Reading a minibinder interface on an AIG2-like protein

The starting design is a 94-residue minibinder that lays a sheet of strands against a gamma-glutamylcyclotransferase AIG2-like domain-containing protein from Thioalkalivibrio.

Target: MAEYLFVYGTLLGEAPDPTVNRVVRQFCEDAGAATVAGRLYRLGWYPGLVPGRGDGSGRISGRLLRVRAPKQCWPVLDAYEGCDPEAPGRSEFVRRKLKVSPASGNADIDAWTYVYTGPLSRGEPIDRWPT

Starting design: NILKKLAKDKEFKEEIIKLFKKLMGFDDDADAYILLAFYDEEEDAAVFYIRIKADEEEKKYPIYSIYLKKKDGIIYLTIRARDGEELAKKKIKV

Co-folded model of the target and the binder:
Amino acid sequence: MAEYLFVYGTLLGEAPDPTVNRVVRQFCEDAGAATVAGRLYRLGWYPGLVPGRGDGSGRISGRLLRVRAPKQCWPVLDAYEGCDPEAPGRSEFVRRKLKVSPASGNADIDAWTYVYTGPLSRGEPIDRWPT
Amino acid sequence: NILKKLAKDKEFKEEIIKLFKKLMGFDDDADAYILLAFYDEEEDAAVFYIRIKADEEEKKYPIYSIYLKKKDGIIYLTIRARDGEELAKKKIKV
Repeated sequence: MAEYLFVYGTLLGEAPDPTVNRVVRQFCEDAGAATVAGRLYRLGWYPGLVPGRGDGSGRISGRLLRVRAPKQCWPVLDAYEGCDPEAPGRSEFVRRKLKVSPASGNADIDAWTYVYTGPLSRGEPIDRWPT
Repeated sequence: NILKKLAKDKEFKEEIIKLFKKLMGFDDDADAYILLAFYDEEEDAAVFYIRIKADEEEKKYPIYSIYLKKKDGIIYLTIRARDGEELAKKKIKV
């Protein structure tokens, strides 16, 4: 059973944390461009995605990563994203499965996505992250 | 490897939390805890990701990374913000 992560922010490129970069390099494989329904907010030096409901939401571009070693990968990525699975109410991001559309035209897949759960007033709406 | 042992040592984890609060200027009773601690073989470092409660209503629970690295027999502790900014560096005894 392959697990996928949809990335749309700082994980698209090199993160500032060398351990995070190593974990992505060693345990994840780029599975191509994809989009998800939602809205994107600038939260300072990083973005946050709020999932859409399919009624007026835009499409957010990102990439799918195939997660080959979930046990080694998720704890580090969760820590980087401020996601505490045992305390979701205190988490800036939560990891949720969203329906993601591969650019290949293949069928939508369920992929893990770090979803922003804080106040929207903290952020500025944006169309994409970054060029 | 001493760094590998330190990353697993429960008593040392408590010491790291106390030192973190002191170096960052947080109160001794500030609500901080380790989200993850491990030894990174490629960085040759003990790594600690620490969350601290700053603002519960806005979910401003900042996360900091702490790296312990050994150079020339000396262990250095570095604290970084999530954006990679180095906030503190200290020589430590173990």

The binder's strands face target helices bearing Thr19, Val76 and Ala79, while its loops reach target Trp45, Arg90 and Arg122. All structures and binding effects here are computed, so even the plausible ones remain unmeasured predictions. Each candidate adds mutations to the parent sequence, the best design up to that point.

1. E42M and Y61D, both in loops, leave predicted affinity about the same. Met42 stays against target Arg22 but gives up the glutamate's bonds to target Arg25 and Gln26. Asp61 adds a salt bridge to target Arg90, which the tyrosine only touched. Gain and loss may cancel, and the parent stays.

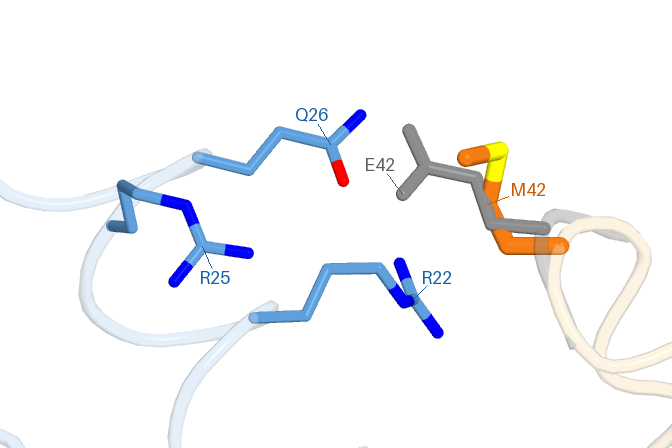
E42M beside target Arg22, Arg25 and Gln26, with the old side chain gray, the new one orange and target residues blue. In every panel, a dashed line is a polar contact in that particular model; the text goes by what most predictions agree on, which may be fewer bonds.

2. With L35D in the first strand and R82Q in a loop, the candidate is expected to be a weaker binder. It has no reliable placement and is dropped. Plausibly, an aspartate replacing Leu35 is repelled by neighboring target Asp84, while glutamine cannot reproduce Arg82's salt bridge to target Glu81.

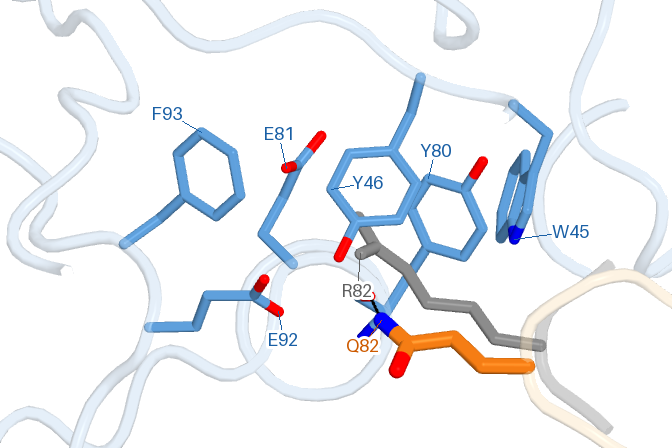
R82Q near target Trp45, Tyr46, Tyr80 and Glu81.

3. R82K alone makes little difference to predicted binding. Lysine loses the arginine's contact with target Trp45 but still bonds to target Tyr80 and forms the salt bridge to target Glu81. Either positive side chain seems to serve, and the parent keeps Arg82.

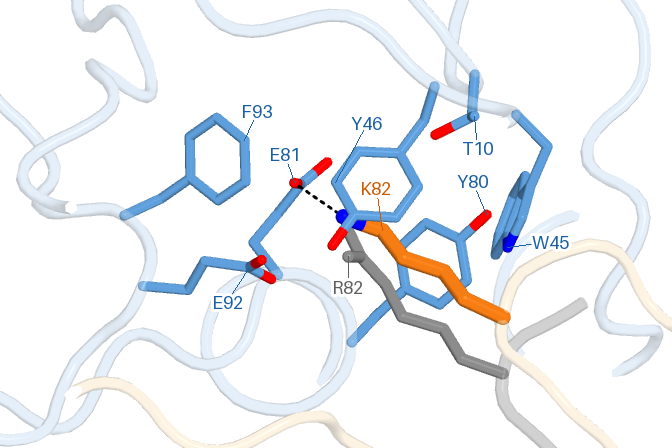
R82K near target Trp45, Tyr80 and Glu81.

4. L35R and Y49F, in the first and second strands, are predicted to boost binding greatly. Arg35 keeps the leucine's contacts with target Ala79 and Asp84, adding a salt bridge to that aspartate and a hydrogen bond to the backbone of target Cys83. Phe49 loses the tyrosine's hydrogen bond to target Asp17 but remains against target Ala79. Charge pairing and a more nonpolar ring could both help. This becomes the parent sequence.

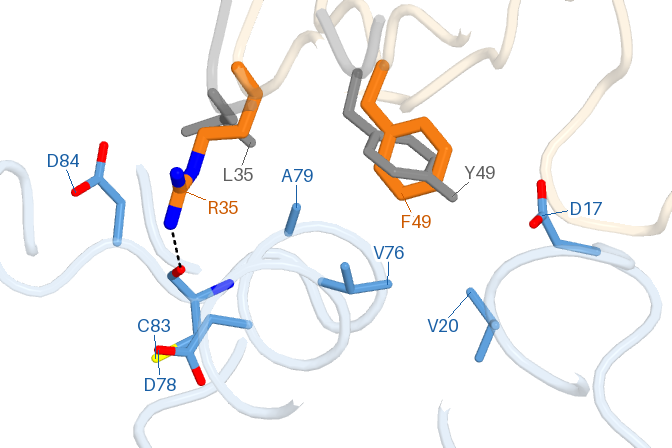
Y49F and L35R with target Asp17, Ala79, Cys83 and Asp84.

5. The loop mutations E58L and D83N improve the modelled interface. Glu58 touched target Pro119, whereas Leu58 lies against target Arg122; Asn83 meets target Trp45 as the aspartate did. Shedding negative charge may suit this acid-rich site, though the contacts do not establish that. Both are carried forward.

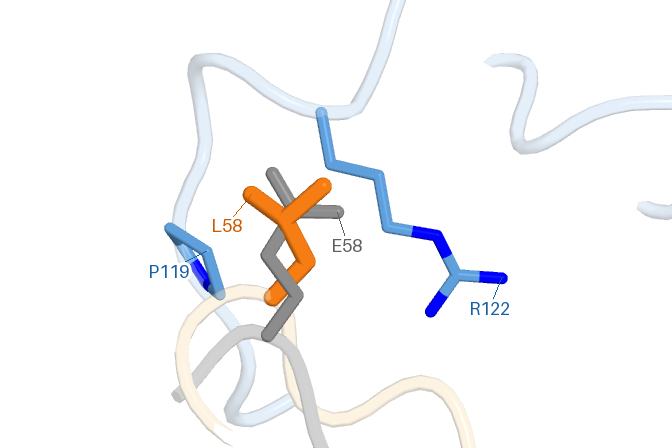
E58L near target Pro119 and Arg122.

6. For L58P, in a loop, with Y67F, in the third strand, predicted affinity is far lower. No dependable binding arrangement emerges. Proline may distort the loop that meets target Arg122, and phenylalanine lacks the hydroxyl that Tyr67 offers target Asp17 and Thr19. The two effects cannot be separated, and neither mutation is kept.

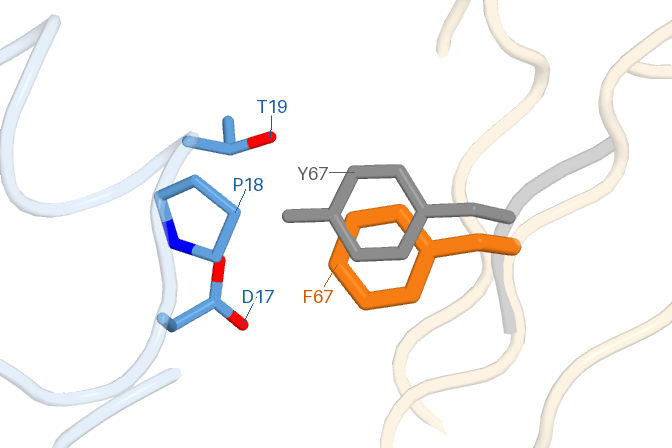
Y67F near target Asp17, Pro18 and Thr19.

7. K59G is predicted to diminish binding sharply. From its loop, Lys59 hydrogen-bonds to the backbone of target Pro88, Ser91 and Thr117, while glycine only grazes target Gly89 and Arg90. The long lysine probably anchors the loop, and glycine may also make it floppier. Lys59 stays.

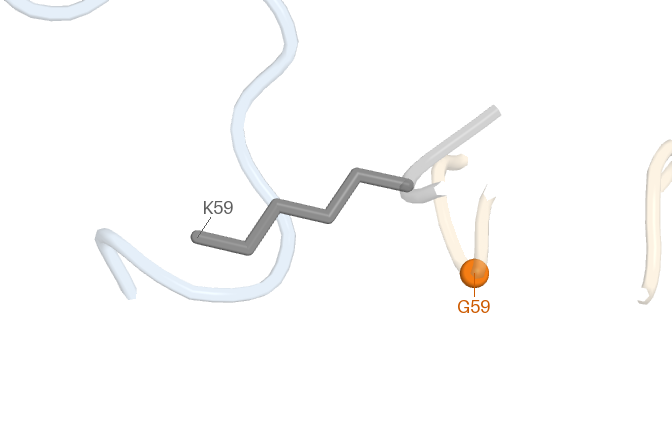
K59G, with the old binder laid onto the new pose and no target residue near enough to draw.

8. P62V, in the same loop, has a strongly negative predicted effect. Neither residue touches the target consistently, yet binder Lys59 loses its hydrogen bonds to target Thr117. Proline's rigid ring may hold the loop in the shape that positions the lysine, so a residue can matter without making contact. The mutation is discarded.

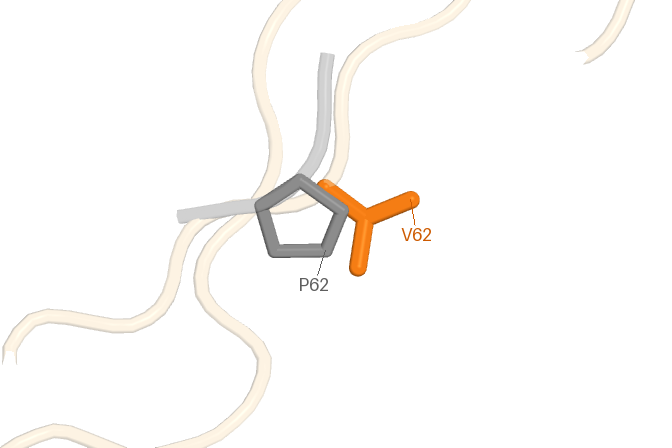
P62V, with no target residue close enough to draw.

9. K60I and Y61W, further along that loop from Lys59, give a candidate expected to be a weaker binder. Ile60 still meets target Arg122, now without the lysine's like charge, and Trp61 still meets target Arg90. These local contacts do not explain the decline. However, binder Asp31 loses its salt bridge to target Arg90, and binder Lys59 loses a bond to target Thr117. The parent stands.

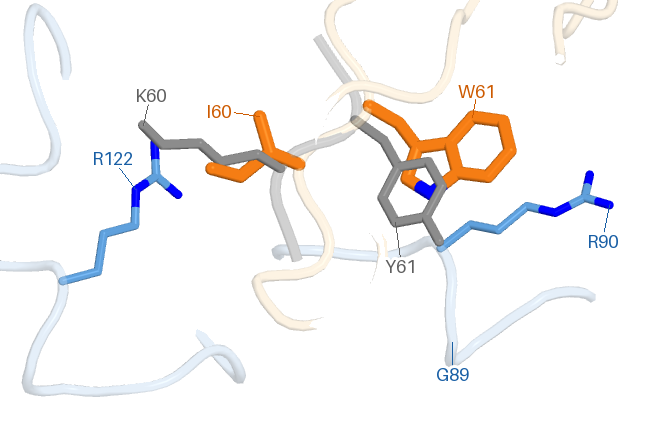
Y61W and K60I near target Gly89, Arg90 and Arg122.

10. With I63M in the third strand, predicted affinity is higher. Isoleucine touched target Ala79, whereas the longer, unbranched methionine reaches target Tyr80. Binder Arg51 also moves its hydrogen bonding from target Arg90 to the backbone of target Ala79 and Tyr80. Closer seating on this helix apparently outweighs polar contacts lost elsewhere, and Met63 joins the parent.

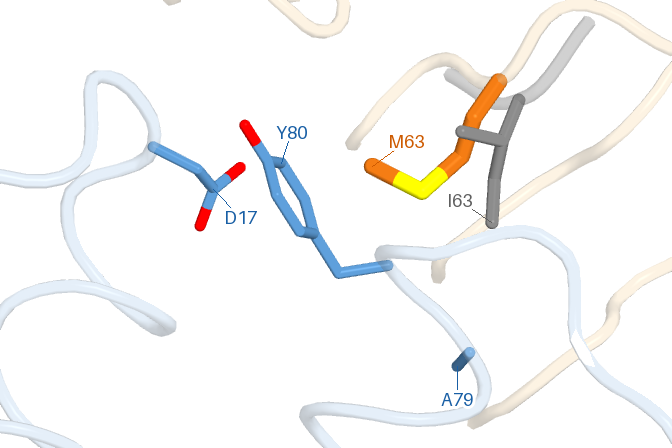
I63M near target Asp17, Ala79 and Tyr80.

11. R82L makes the modelled interface deteriorate badly. Leucine still touches target Tyr80 but can neither bond to its backbone nor pair with target Glu81. Binder Arg51 loses its backbone partners too. Since lysine was tolerated, positive charge and hydrogen-bond donation look like the features that matter. Arg82 is retained.

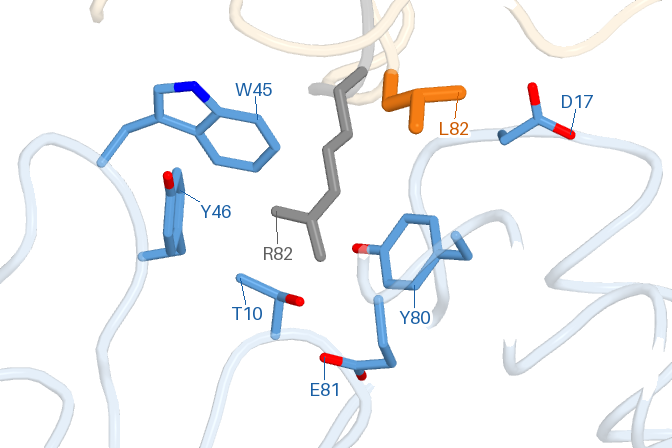
R82L near target Trp45, Tyr80 and Glu81.

12. For the strand mutations R51S and M63H, the predicted effect is strongly negative. Serine is too short to replace Arg51's bonds to target Ala79 and Tyr80, and His63 leaves that tyrosine for target Gly82 and Glu92. The binder shifts, breaking the salt bridge between its Arg35 and target Asp84. Either mutation could loosen the hold on the helix, and both are dropped.

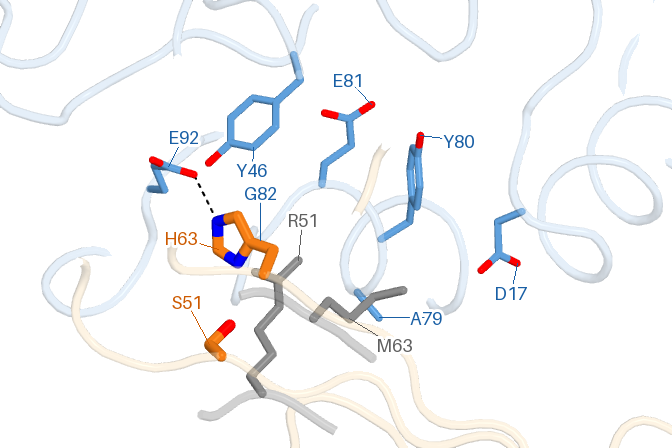
M63H and R51S with target Ala79, Tyr80, Gly82 and Glu92.

13. Pairing R35F with Y67N is predicted to diminish binding severely. Phe35 keeps contact with target Ala79 but forfeits the arginine's bonds to target Cys83 and Asp84. Asn67 only brushes target Thr19, without the tyrosine's hydrogen bonds. Losing the charge pair is a likely contributor, although it is not tested alone. The parent is unchanged.

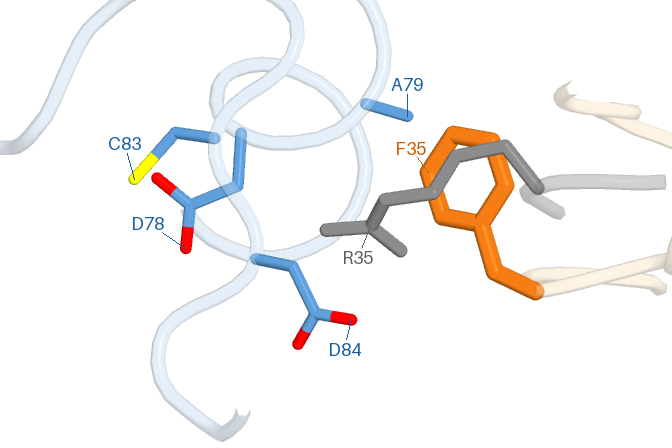
R35F near target Ala79, Cys83 and Asp84.

14. E42R and K59R leave predicted binding essentially level. Arg42 has just a glancing contact with target Gln26, where the glutamate lay against target Arg22. Arg59 bonds to target Pro88, Ser91 and Thr117, suggesting that another long, positive donor can do the lysine's job. Neither is adopted.

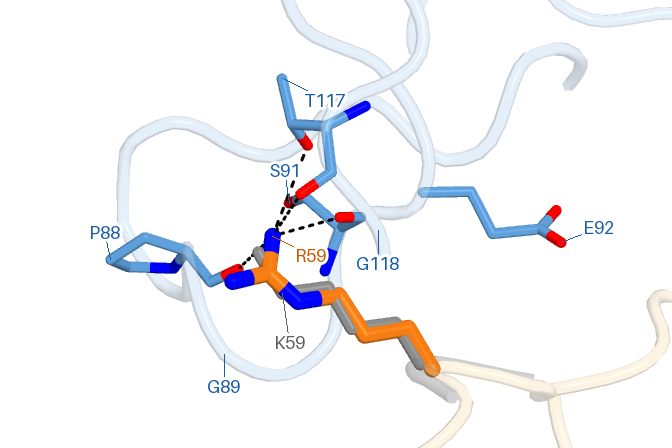
K59R near target Pro88, Ser91 and Thr117.

15. F49V with Y61I is expected to make a much weaker binder. The model cannot place it with confidence. In the parent, Phe49 spans target Thr19, Val20, Val76 and Ala79, a largely nonpolar patch that valine probably underfills. Replacing Tyr61 beside target Arg90 may also contribute. The pair is set aside.

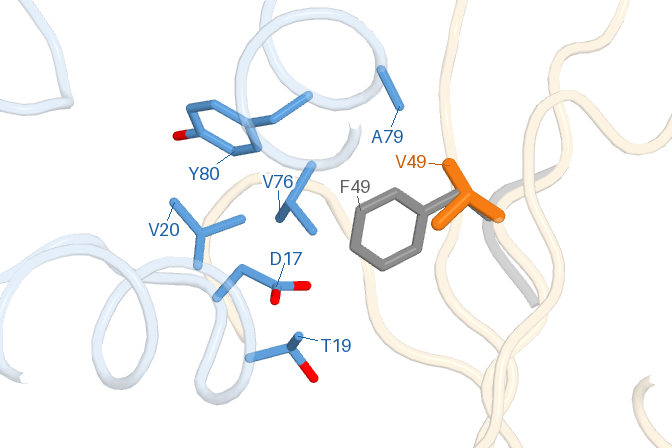
F49V laid onto the earlier design's pose, near target Thr19, Val20, Val76 and Ala79.

16. E42D and Y67L have a positive predicted effect. Asp42 trades contact with target Arg22 for a hydrogen bond to target Gln26. Leu67 hardly reaches target Thr19 and loses the tyrosine's hydrogen bonds, which are evidently dispensable here. Meanwhile, binder Phe38 gains contact with target Val76, and binder Lys59 with the backbone of target Thr117. The benefit may be partly indirect, and both mutations enter the parent.

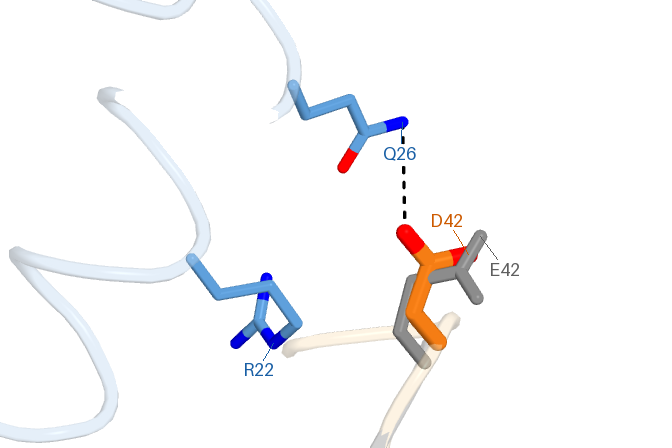
E42D near target Arg22 and Gln26.

17. With K59G and M63Q, the modelled interface deteriorates drastically. No trustworthy pose is found. Glycine removes the lysine's bonds to target Pro88, Ser91 and Thr117, while glutamine puts a polar amide where methionine met target Tyr80. K59G was already damaging alone, so little can be concluded about Gln63. The parent remains.

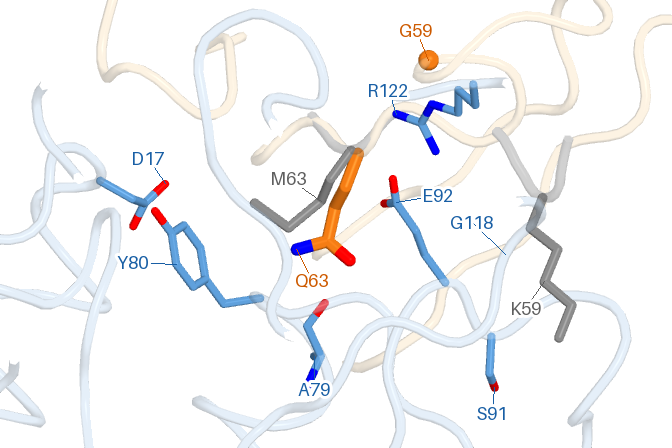
K59G and M63Q laid onto the earlier design's pose, near target Tyr80, Ser91 and Glu92.

18. For the loop mutations Y61K and N83K, predicted affinity is much lower. This candidate also lacks a convincing placement and is not kept. Lys61 would bring a positive charge toward target Arg90, and Lys83 would put a long, charged chain where asparagine meets target Trp45. Repulsion or poor fit could be responsible.

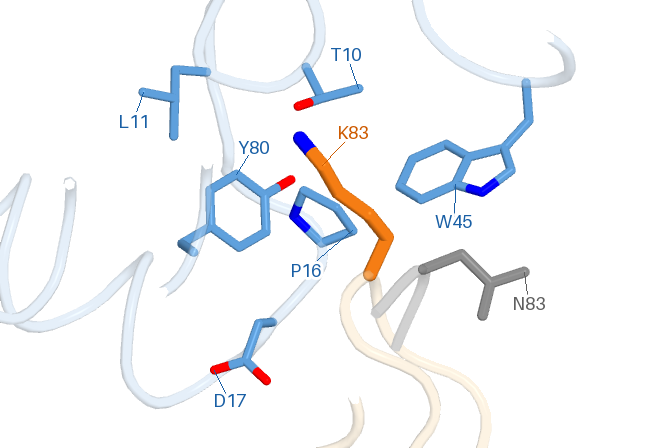
N83K laid onto the earlier design's pose, near target Asp17, Trp45 and Tyr80.

The best design overall is candidate 16, carrying L35R, E42D, Y49F, E58L, I63M, Y67L and D83N. Its interface is modelled with confidence, and it is expected to be a much stronger binder than the starting design.

Final design: NILKKLAKDKEFKEEIIKLFKKLMGFDDDADAYIRLAFYDEDEDAAVFFIRIKADEELKKYPMYSILLKKKDGIIYLTIRARNGEELAKKKIKV

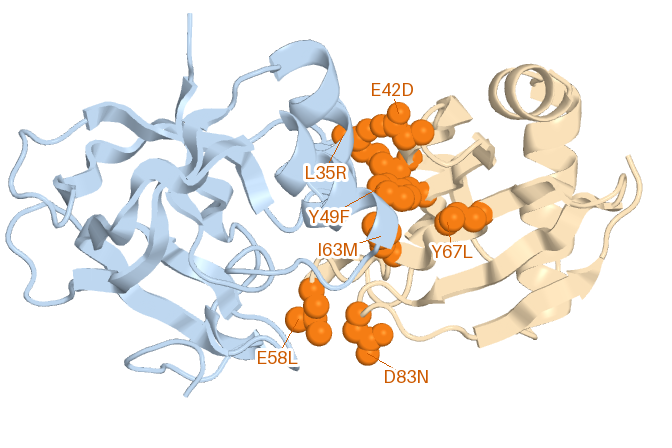
The final complex, with the target pale blue, the binder pale orange and side chains that differ from the start as orange spheres.

For this target, the predictions favor a nonpolar center ringed by long, positive side chains. Binder Leu36, Phe38 and Phe49 cover the patch around target Thr19, Val76 and Ala79, while binder Met63 reaches target Tyr80. Around them, the binder's Arg35 pairs with target Asp84, its Arg51 bonds to the helix backbone, and arginine or lysine at its position 82 pairs with target Glu81. Binder position 59 needs lysine or arginine to reach the backbone around target Ser91 and Thr117, apparently supported by binder Pro62. Binder position 42 is more forgiving, and position 67 can do without hydrogen bonds.

The clearest things to avoid are glycine at binder position 59, valine at 62 and leucine at 82, each unfavorable by itself. With less certainty, because they appear only in pairs, the predictions also discourage small residues at binder positions 49 and 51, proline at 58, an acid facing target Asp84 and a positive charge facing target Arg90.